Designing a minibinder against a PadR family transcriptional regulator

The chemical problem at this site was to cover a mixed surface with one small protein. The target, a DNA-binding PadR family transcriptional regulator, offered tyrosine rings, a proline and an alanine next to hydroxyl groups and charged side chains. Burying nonpolar surface is generally favorable, but covering a polar group costs energy unless it gets a partner to replace the water it loses. The structures and binding effects described here all came from computer prediction, and none was measured at the bench.

Target sequence: MISMKKTPPYRQQEPLDSDKPRPAAMGGKEHCLGGRKHRRERMFDSADIRLLIMHFLAQGPAHGYELIKAIQELSKGEYTPSASIVYPNLTFLEEQGMASPVYDGAGKKQYRLTEEGQSLLDVQRGNLNGIIDRLYSMAILSNNRSIPEMQRAINNIRTALNLRLAKGKISQQALYNIIDALDNAAKEIERS

Starting binder, 64 residues: SLIERAFKEVANFYEDVKDSEDRDLLRALRDFFNEFLDEYGGDPGNRYVRAARELRRRVNRRLA

Here is the predicted structure of the unmutated complex.
């Protein structure tokens, strides 16, 4: 069970590491309708996505693709909703009167939050905060794993393990020694 | 209809990014068309399927 924490201290840091596993949030298999095809790959349901969309629209008009990027940025790249999730939910919000189109100086469509959309967002603030906390928790993990000293230490243990295991058939004593070292490291990490 | 609504959503994304030089956005657009055609492409005579195939072709040319 994941317990959500208060405001994370590393909000300003950005992961510059391209080695992060890409979430499979851009895909789905059921059918290409209103988010249903992508359900098994989403970390957030459609209601969560709609609240995130409204959250960003409250800050100003935005294009649909800008909302994808804003959510990705909020999670430091750990979650990127696909266009096949975001655009149907924008259409839903428009149909419900929670968002409406405006056009930028080049004639390109943006969305703005309506007064009714703002009211719904205000009523749902607690749920929105929970969603943002989940995104922050993902970003905190990514940021901490990106610390160069952390990466080096993780790499060192991975390399040492791989080299030792590649030397040939491992004796029972060597196996137990390796397992004990890993178990002890895990215990020490949990106590930090 | 379901296919008409689904096509409008893909088309909205297309209009947003068709002139973009951001290749990641163009790939996301191609992927959205692929998802649409995976769902509805079994009816190749449908006008929305034909339109989606044509627009995907244009995106693929931009990515080539």
């Amino acid at each position: 069970m994941i317990s959500m924490k208060k405001t994370p201290p590393y909000r300003q840091q950005e992961p510059l590491d391209s080695d992060k596993p890409r979430p499979a949030a851009m895909g789905g298999k059921e059918h290409c309708l209103g988010g249903r095809k992508h359900r098994r790959e989403r970390m957030f349901d459609s209601a969560d996505i709609r609240l995130l969309i409204m959250h960003f629209l409250a800050q100003g008009p935005a294009h649909g693709y800008e909302l994808i990027k804003a959510i990705q940025e909020l999670s430091k790249g750990e979650y990127t909703p696909s266009a096949s999730i975001v655009y149907p939910n924008l259409t839903f919000l428009e149909e419900q009167g929670m968002a409406s189109p405006v056009y930028d100086g080049a004639g390109k469509k943006q969305y703005r939050l309506t007064e009714e959309g703002q009211s719904l967002l205000d009523v749902q603030r607690g749920n929105l905060n929970g969603i943002i906390d989940r995104l922050y928790s993902m970003a905190i993990l990514s940021n901490n794993r990106s610390i160069p000293e952390m990466q080096r230490a993780i790499n060192n243990i991975r390399t040492a393990l791989n080299l030792r295991l590649a030397k040939g058939k491992i004796s029972q004593q060597a196996l137990y020694n390796i397992i004990d070292a890993l178990d002890n490291a895990a215990k020490e990490i949990e106590r930090s | 209809s379901l296919i008409e609504r689904a096509f409008k959503e893909v088309a909205n994304f297309y209009e947003d990014v068709k002139d973009s030089e951001d290749r990641d956005l163009l790939r996301a657009l191609r992927d959205f068309f692929n998802e649409f055609l995976d769902e509805y492409g079994g009816d190749p005579g449908n006008r929305y399927v034909r339109a989606a195939r044509e627009l995907r072709r244009r995106v693929n040319r931009r990515l080539a």

In the starting model, the binder used its first two helices and the loop between them. From helix 1, Glu9 lay against target Pro88, Asn12 against target Tyr87, Phe13 against target Ala83 and Tyr87, and Val17 against target Tyr65. Binder Asp16 touched both tyrosines and hydrogen-bonded to Tyr87. On the same helix, Arg5 formed a salt bridge with target Glu95, and Glu15 made a backbone hydrogen bond to target Lys108.

In the binder's loop, Asp19 and Asp22 formed salt bridges with target Lys108 and Lys69, respectively. From helix 2, Leu25 rested on target Tyr65 and Lys69, Phe32 covered target Ala83, Ser84 and Tyr87, and Glu35 hydrogen-bonded to target Ser84.

Each candidate was made from the best design so far, called the current lead, and compared with it. All mutations were in the binder.

1. The D16I and F32L variant was predicted to leave the binder far less able to bind the target. Isoleucine could not make Asp16's hydrogen bond to target Tyr87, and leucine lacked the ring that Phe32 laid over target Ala83, Ser84 and Tyr87. The candidate could not be placed reliably on the target, and this pairing could not show what each mutation cost.

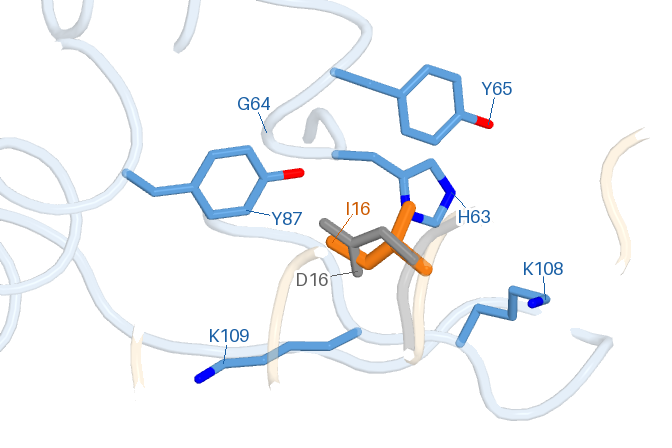
D16I laid onto the earlier design's pose near target Tyr65, Tyr87 and Lys108, with the old side chain gray, the new one orange and target residues blue. Throughout, dashed lines are the polar contacts of just the one model drawn; some don't hold up in repeat predictions, and the text doesn't count them.

2. The complex with the F13Y and D16E variant was modelled as much less tight than the current lead's. Both mutations look conservative, but one added a hydroxyl to the ring beside target Ala83 and Tyr87, and the other lengthened the acid that hydrogen-bonded to Tyr87. No dependable binding arrangement emerged. This patch may have little room for extra atoms, though either mutation could have been responsible.

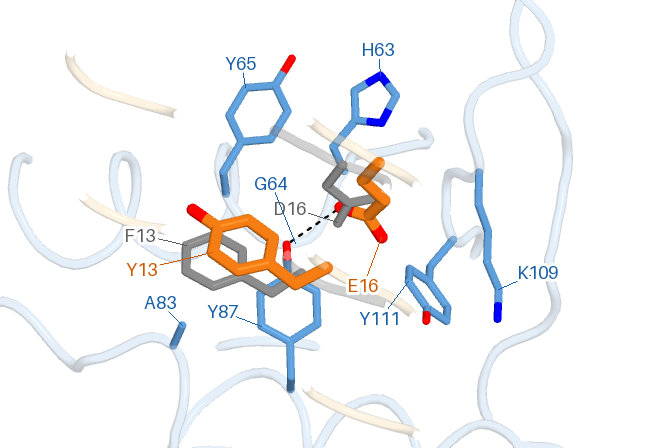
F13Y and D16E with target Tyr65, Ala83 and Tyr87.

3. Predicted binding strength for the D22F variant seemed far lower than for the current lead. Binder Asp22 had paired with target Lys69 from the loop, and with phenylalanine there the model found no trustworthy placement. Since this was the only mutation, it suggested that the loop needed the charge pair, or aspartate's small polar shape, more than it needed added hydrophobic surface.

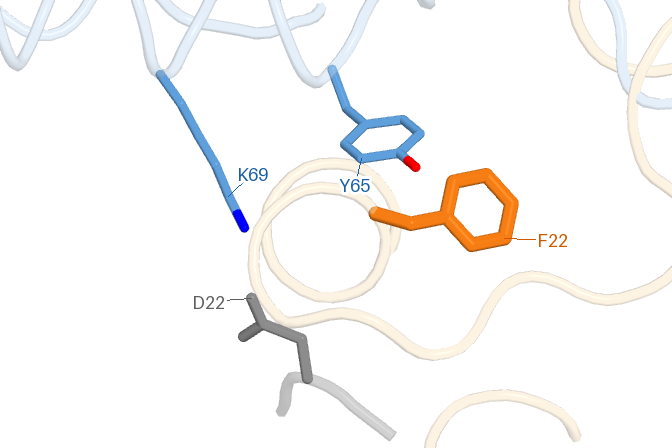
D22F laid onto the earlier design's pose, beside target Tyr65 and Lys69.

4. After E9M and E35F, the binder was expected to bind much more loosely. Glu9 had touched target Pro88 and Glu35 had hydrogen-bonded to target Ser84, whereas the candidate gave no credible complex. Methionine might seem a natural neighbor for a proline, but the pair removed two negative charges and the serine's bonding partner at once. Their separate effects remained unknown.

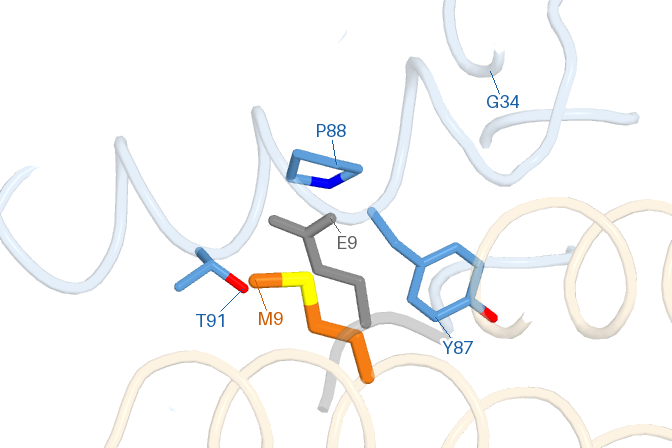
E9M near target Tyr87, Pro88 and Thr91.

5. The F32L variant was predicted to be far less able to bind the target. Here the contact of binder Phe32 with target Ala83, Ser84 and Tyr87 was the only one directly altered, and the binder's position still became unreliable. Hydrophobicity alone apparently could not stand in for a broad, flat ring. F32L could therefore account for the result of candidate 1, leaving the effect of D16I unresolved.

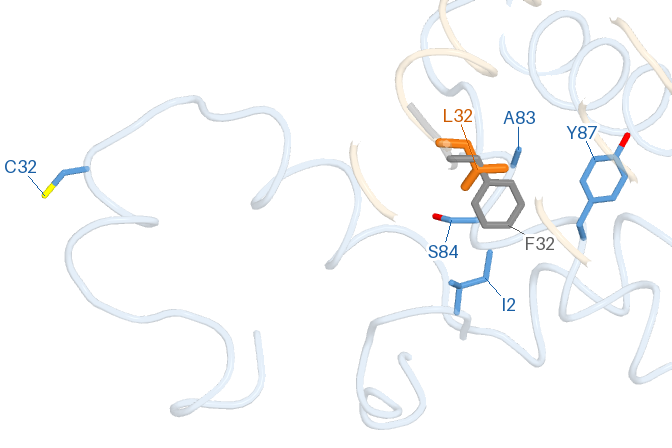
F32L with target Ala83, Ser84 and Tyr87.

6. In the model, the F32V variant bound less tightly than the current lead. The binder moved on the target, and Val32 only grazed target Ala83 and Ser84, with the Tyr87 contact gone. This again pointed to a need for ring-sized coverage. The contacts did not explain why the smaller valine suffered less than leucine had.

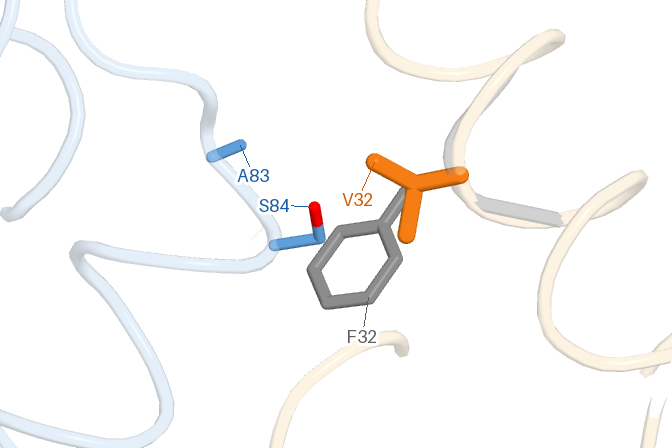
F32V near target Ala83 and Ser84, with the old binder laid onto the new pose.

7. Computed binding strength for the L2R variant was higher than for the current lead. Neither leucine nor arginine at this spot, near the start of helix 1, kept up any contact with the target, although the binder settled into a different position. Arginine may have suited an exposed site better, but the contacts offered no explanation. L2R was carried forward into the new lead.

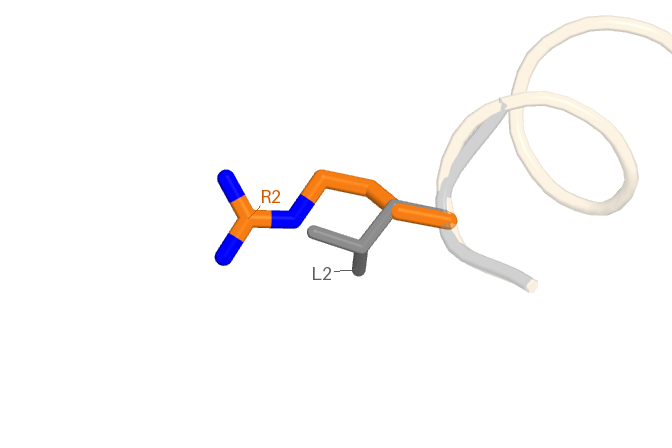
L2R with the old binder laid onto the new pose and no target residue close enough to be drawn.

8. After D16W, the binder was predicted to bind much more loosely. Asp16 had fitted against target Tyr65 and Tyr87 while hydrogen-bonding to the latter, and with tryptophan no convincing complex formed. Neighboring tyrosines can make another aromatic look attractive, but the indole probably crowded the site as well as removing the carboxylate. This single mutation gave direct support for keeping Asp16.

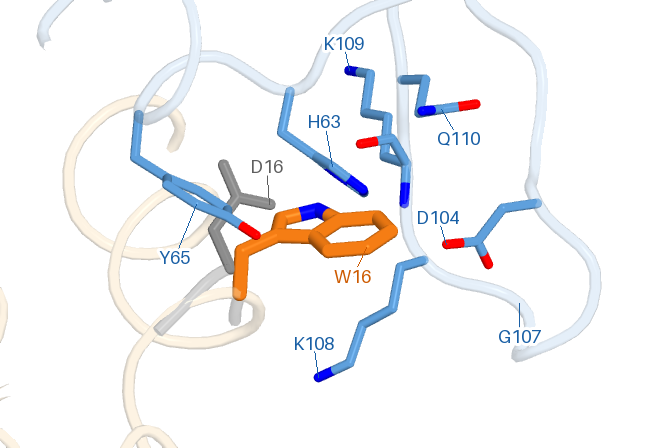
D16W laid onto the earlier design's pose, near target His63, Tyr65, Lys108 and Lys109.

9. The R5K and F32W variant was expected to leave the binder better able to bind the target. Trp32 kept the contacts with target Ala83, Ser84 and Tyr87 and reached Pro88 as well. Meanwhile the binder repositioned, Lys5 only brushed target Glu95 where Arg5 had made a salt bridge, and binder Glu35 lost its hydrogen bond to Ser84. Wider ring coverage plausibly outweighed those polar losses, but neither mutation was tested alone. Both were carried forward.

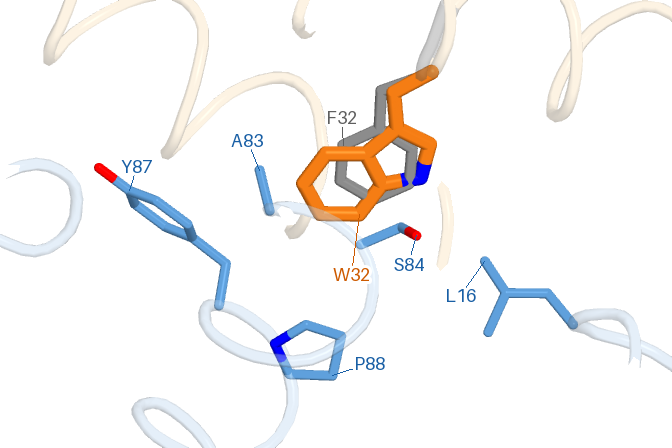
F32W with target Ala83, Ser84, Tyr87 and Pro88, the old binder laid onto the new pose.

10. The complex with the R2L and W32F variant was computed to be less tight than the current lead's. Leu2, like Arg2, had no lasting target contact. Phe32 gave up target Pro88, and as the binder moved, its Glu35 regained the hydrogen bond to target Ser84. Recovering that bond was evidently not enough. The result fitted a preference for tryptophan, but undoing the helpful L2R mutation could also have caused it.

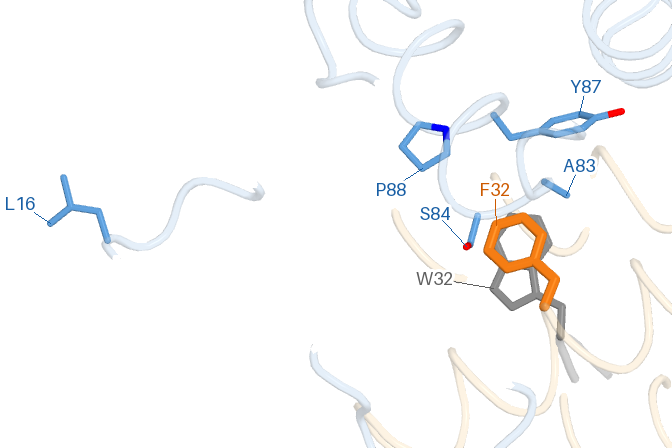
W32F with target Ala83, Ser84, Tyr87 and Pro88.

11. For the F13D variant, predicted binding strength fell far below that of the current lead. Binder Phe13 had covered target Ala83 and Tyr87, and the aspartate version had no well-defined placement. A short, charged side chain would lose that nonpolar contact and be costly to bury. Aspartate suited position 16, about one helical turn away, but apparently not this one.

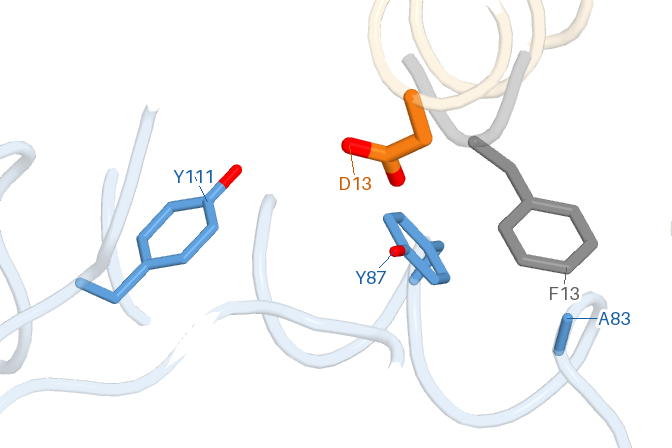
F13D laid onto the earlier design's pose, near target Ala83, Tyr87 and Tyr111.

12. After K8R, the binder was expected to bind about as before. Neither side chain at this helix 1 position engaged the target consistently, although the binder's placement changed. Exchanging one positive residue for another outside the contact surface probably altered little that mattered. The current lead kept Lys8.

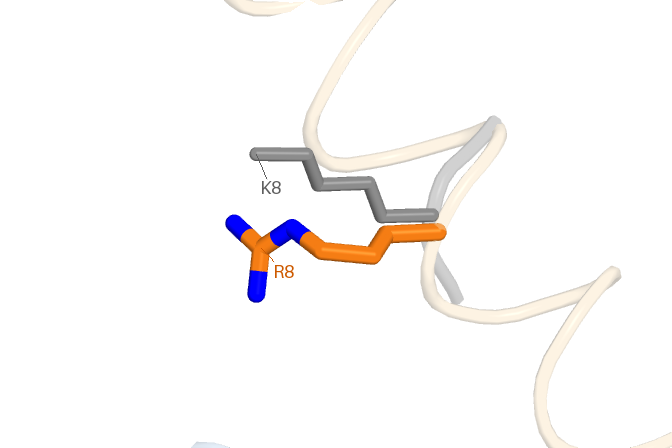
K8R, with no target residue close enough to be drawn.

13. The E9D variant was predicted to be better able to bind the target. Binder Asp9 kept the contact that glutamate had made with target Pro88 and added a hydrogen bond to target Thr91. With the charge unchanged, the gain probably came from geometry: a side chain one methylene shorter could present its carboxylate to the threonine hydroxyl, with less flexibility to give up. E9D joined the current lead.

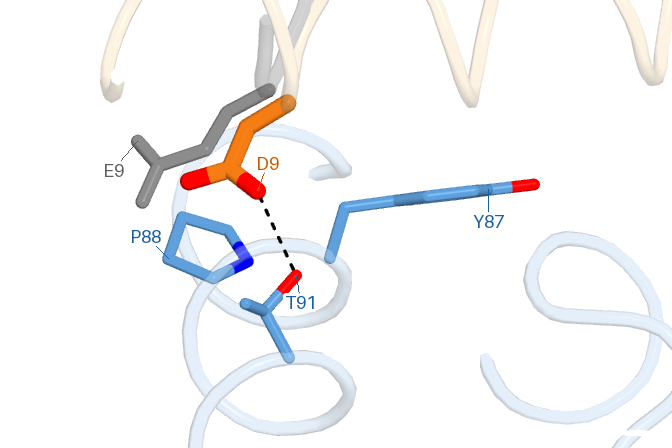
E9D with target Tyr87, Pro88 and Thr91.

14. The D9G variant was modelled as binding less tightly than the current lead. Glycine lost both the Pro88 contact and the Thr91 hydrogen bond on the target, leaving only a faint touch on Tyr87. Shortening the side chain thus seemed useful only while it could still reach its partners. Glycine may also have loosened helix 1.

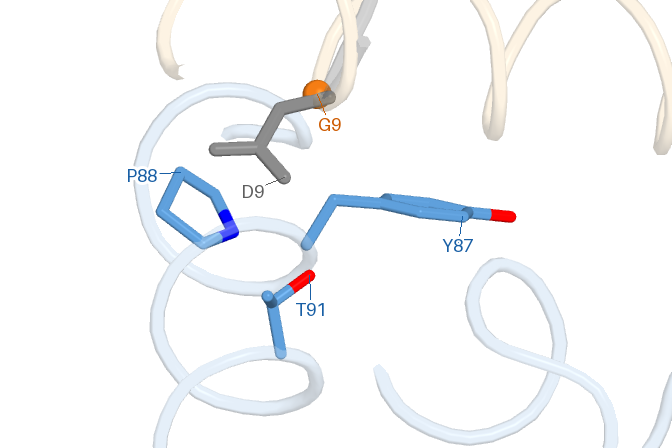
D9G with target Tyr87, Pro88 and Thr91.

15. Predicted binding strength for the F13L and L25S variant was far lower than for the current lead. Binder Leu13 still met target Tyr87 but no longer Ala83, while binder Ser25 kept target Tyr65 but lost Lys69. The smaller side chains thinned the packing on both helices, which probably explained the drop, although the blame could not be divided between them.

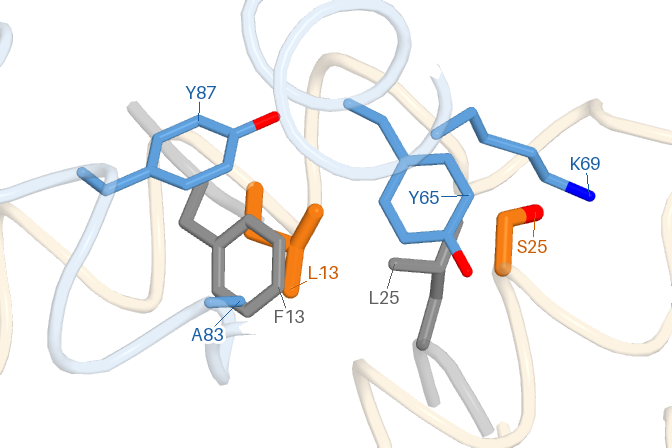
F13L and L25S with target Tyr65, Lys69, Ala83 and Tyr87.

16. After D9V, the binder was expected to bind more loosely. It shifted, and Val9 lay against target Tyr87 and Pro88 with no hydrogen bond to Thr91. Nonpolar contact apparently did not repay the lost bond. Glutamate, glycine and valine all lacked that bond and all trailed aspartate, so the current lead kept Asp9.

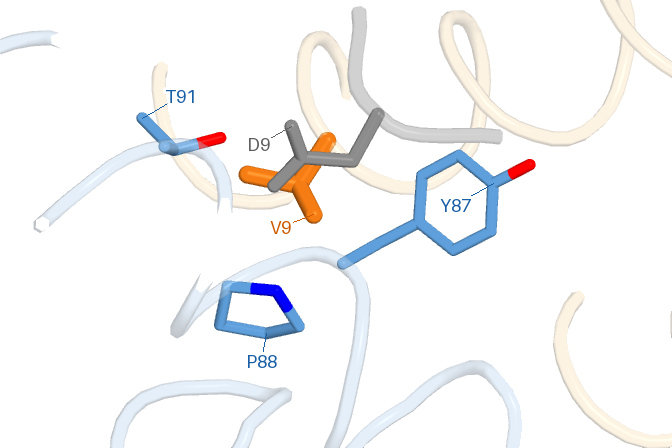
D9V with target Tyr87, Pro88 and Thr91.

The best design overall was candidate 13, carrying L2R, R5K, E9D and F32W. It was predicted to bind far better than the starting binder, and its interface was modelled with confidence.

Final sequence: SRIEKAFKDVANFYEDVKDSEDRDLLRALRDWFNEFLDEYGGDPGNRYVRAARELRRRVNRRLA

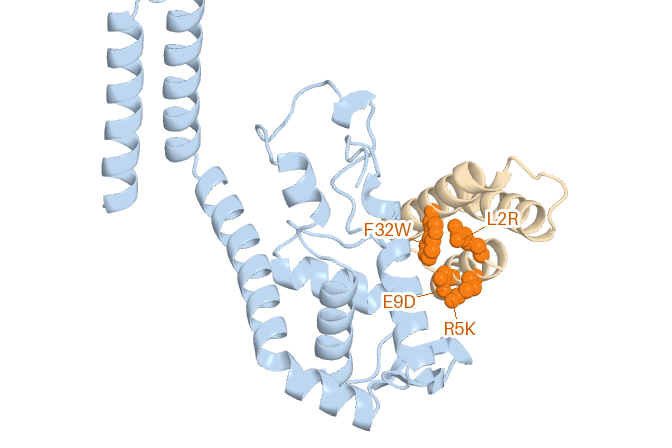
The whole final complex, with the target pale blue, the binder pale orange and the side chains that differ from the start as orange spheres.

For this target, the predictions favored large rings over the patch around Ala83 and Tyr87. That meant phenylalanine at binder position 13 and an aromatic at 32. The best design had tryptophan there, reaching target Pro88, though its advantage over phenylalanine was never isolated.

Around those rings, the predictions favored aspartates with specific partners: binder Asp9 with target Thr91, Asp16 with Tyr87, and Asp22 with Lys69. Binder Leu25 completed the packing at target Tyr65 and Lys69, but was only mutated alongside Phe13. Binder Asn12, Val17 and Asp19 kept their respective contacts with target Tyr87, Tyr65 and Lys108 and were never varied. Arginine was preferred to leucine at position 2 for reasons the contacts did not reveal, while the starting polar bonds from Arg5, Glu15 and Glu35 were absent from the final interface.

The mutations to avoid, according to the predictions, were leucine or valine at 32, aspartate at 13, bulky aromatics in place of Asp16 or Asp22, and glycine or valine at 9.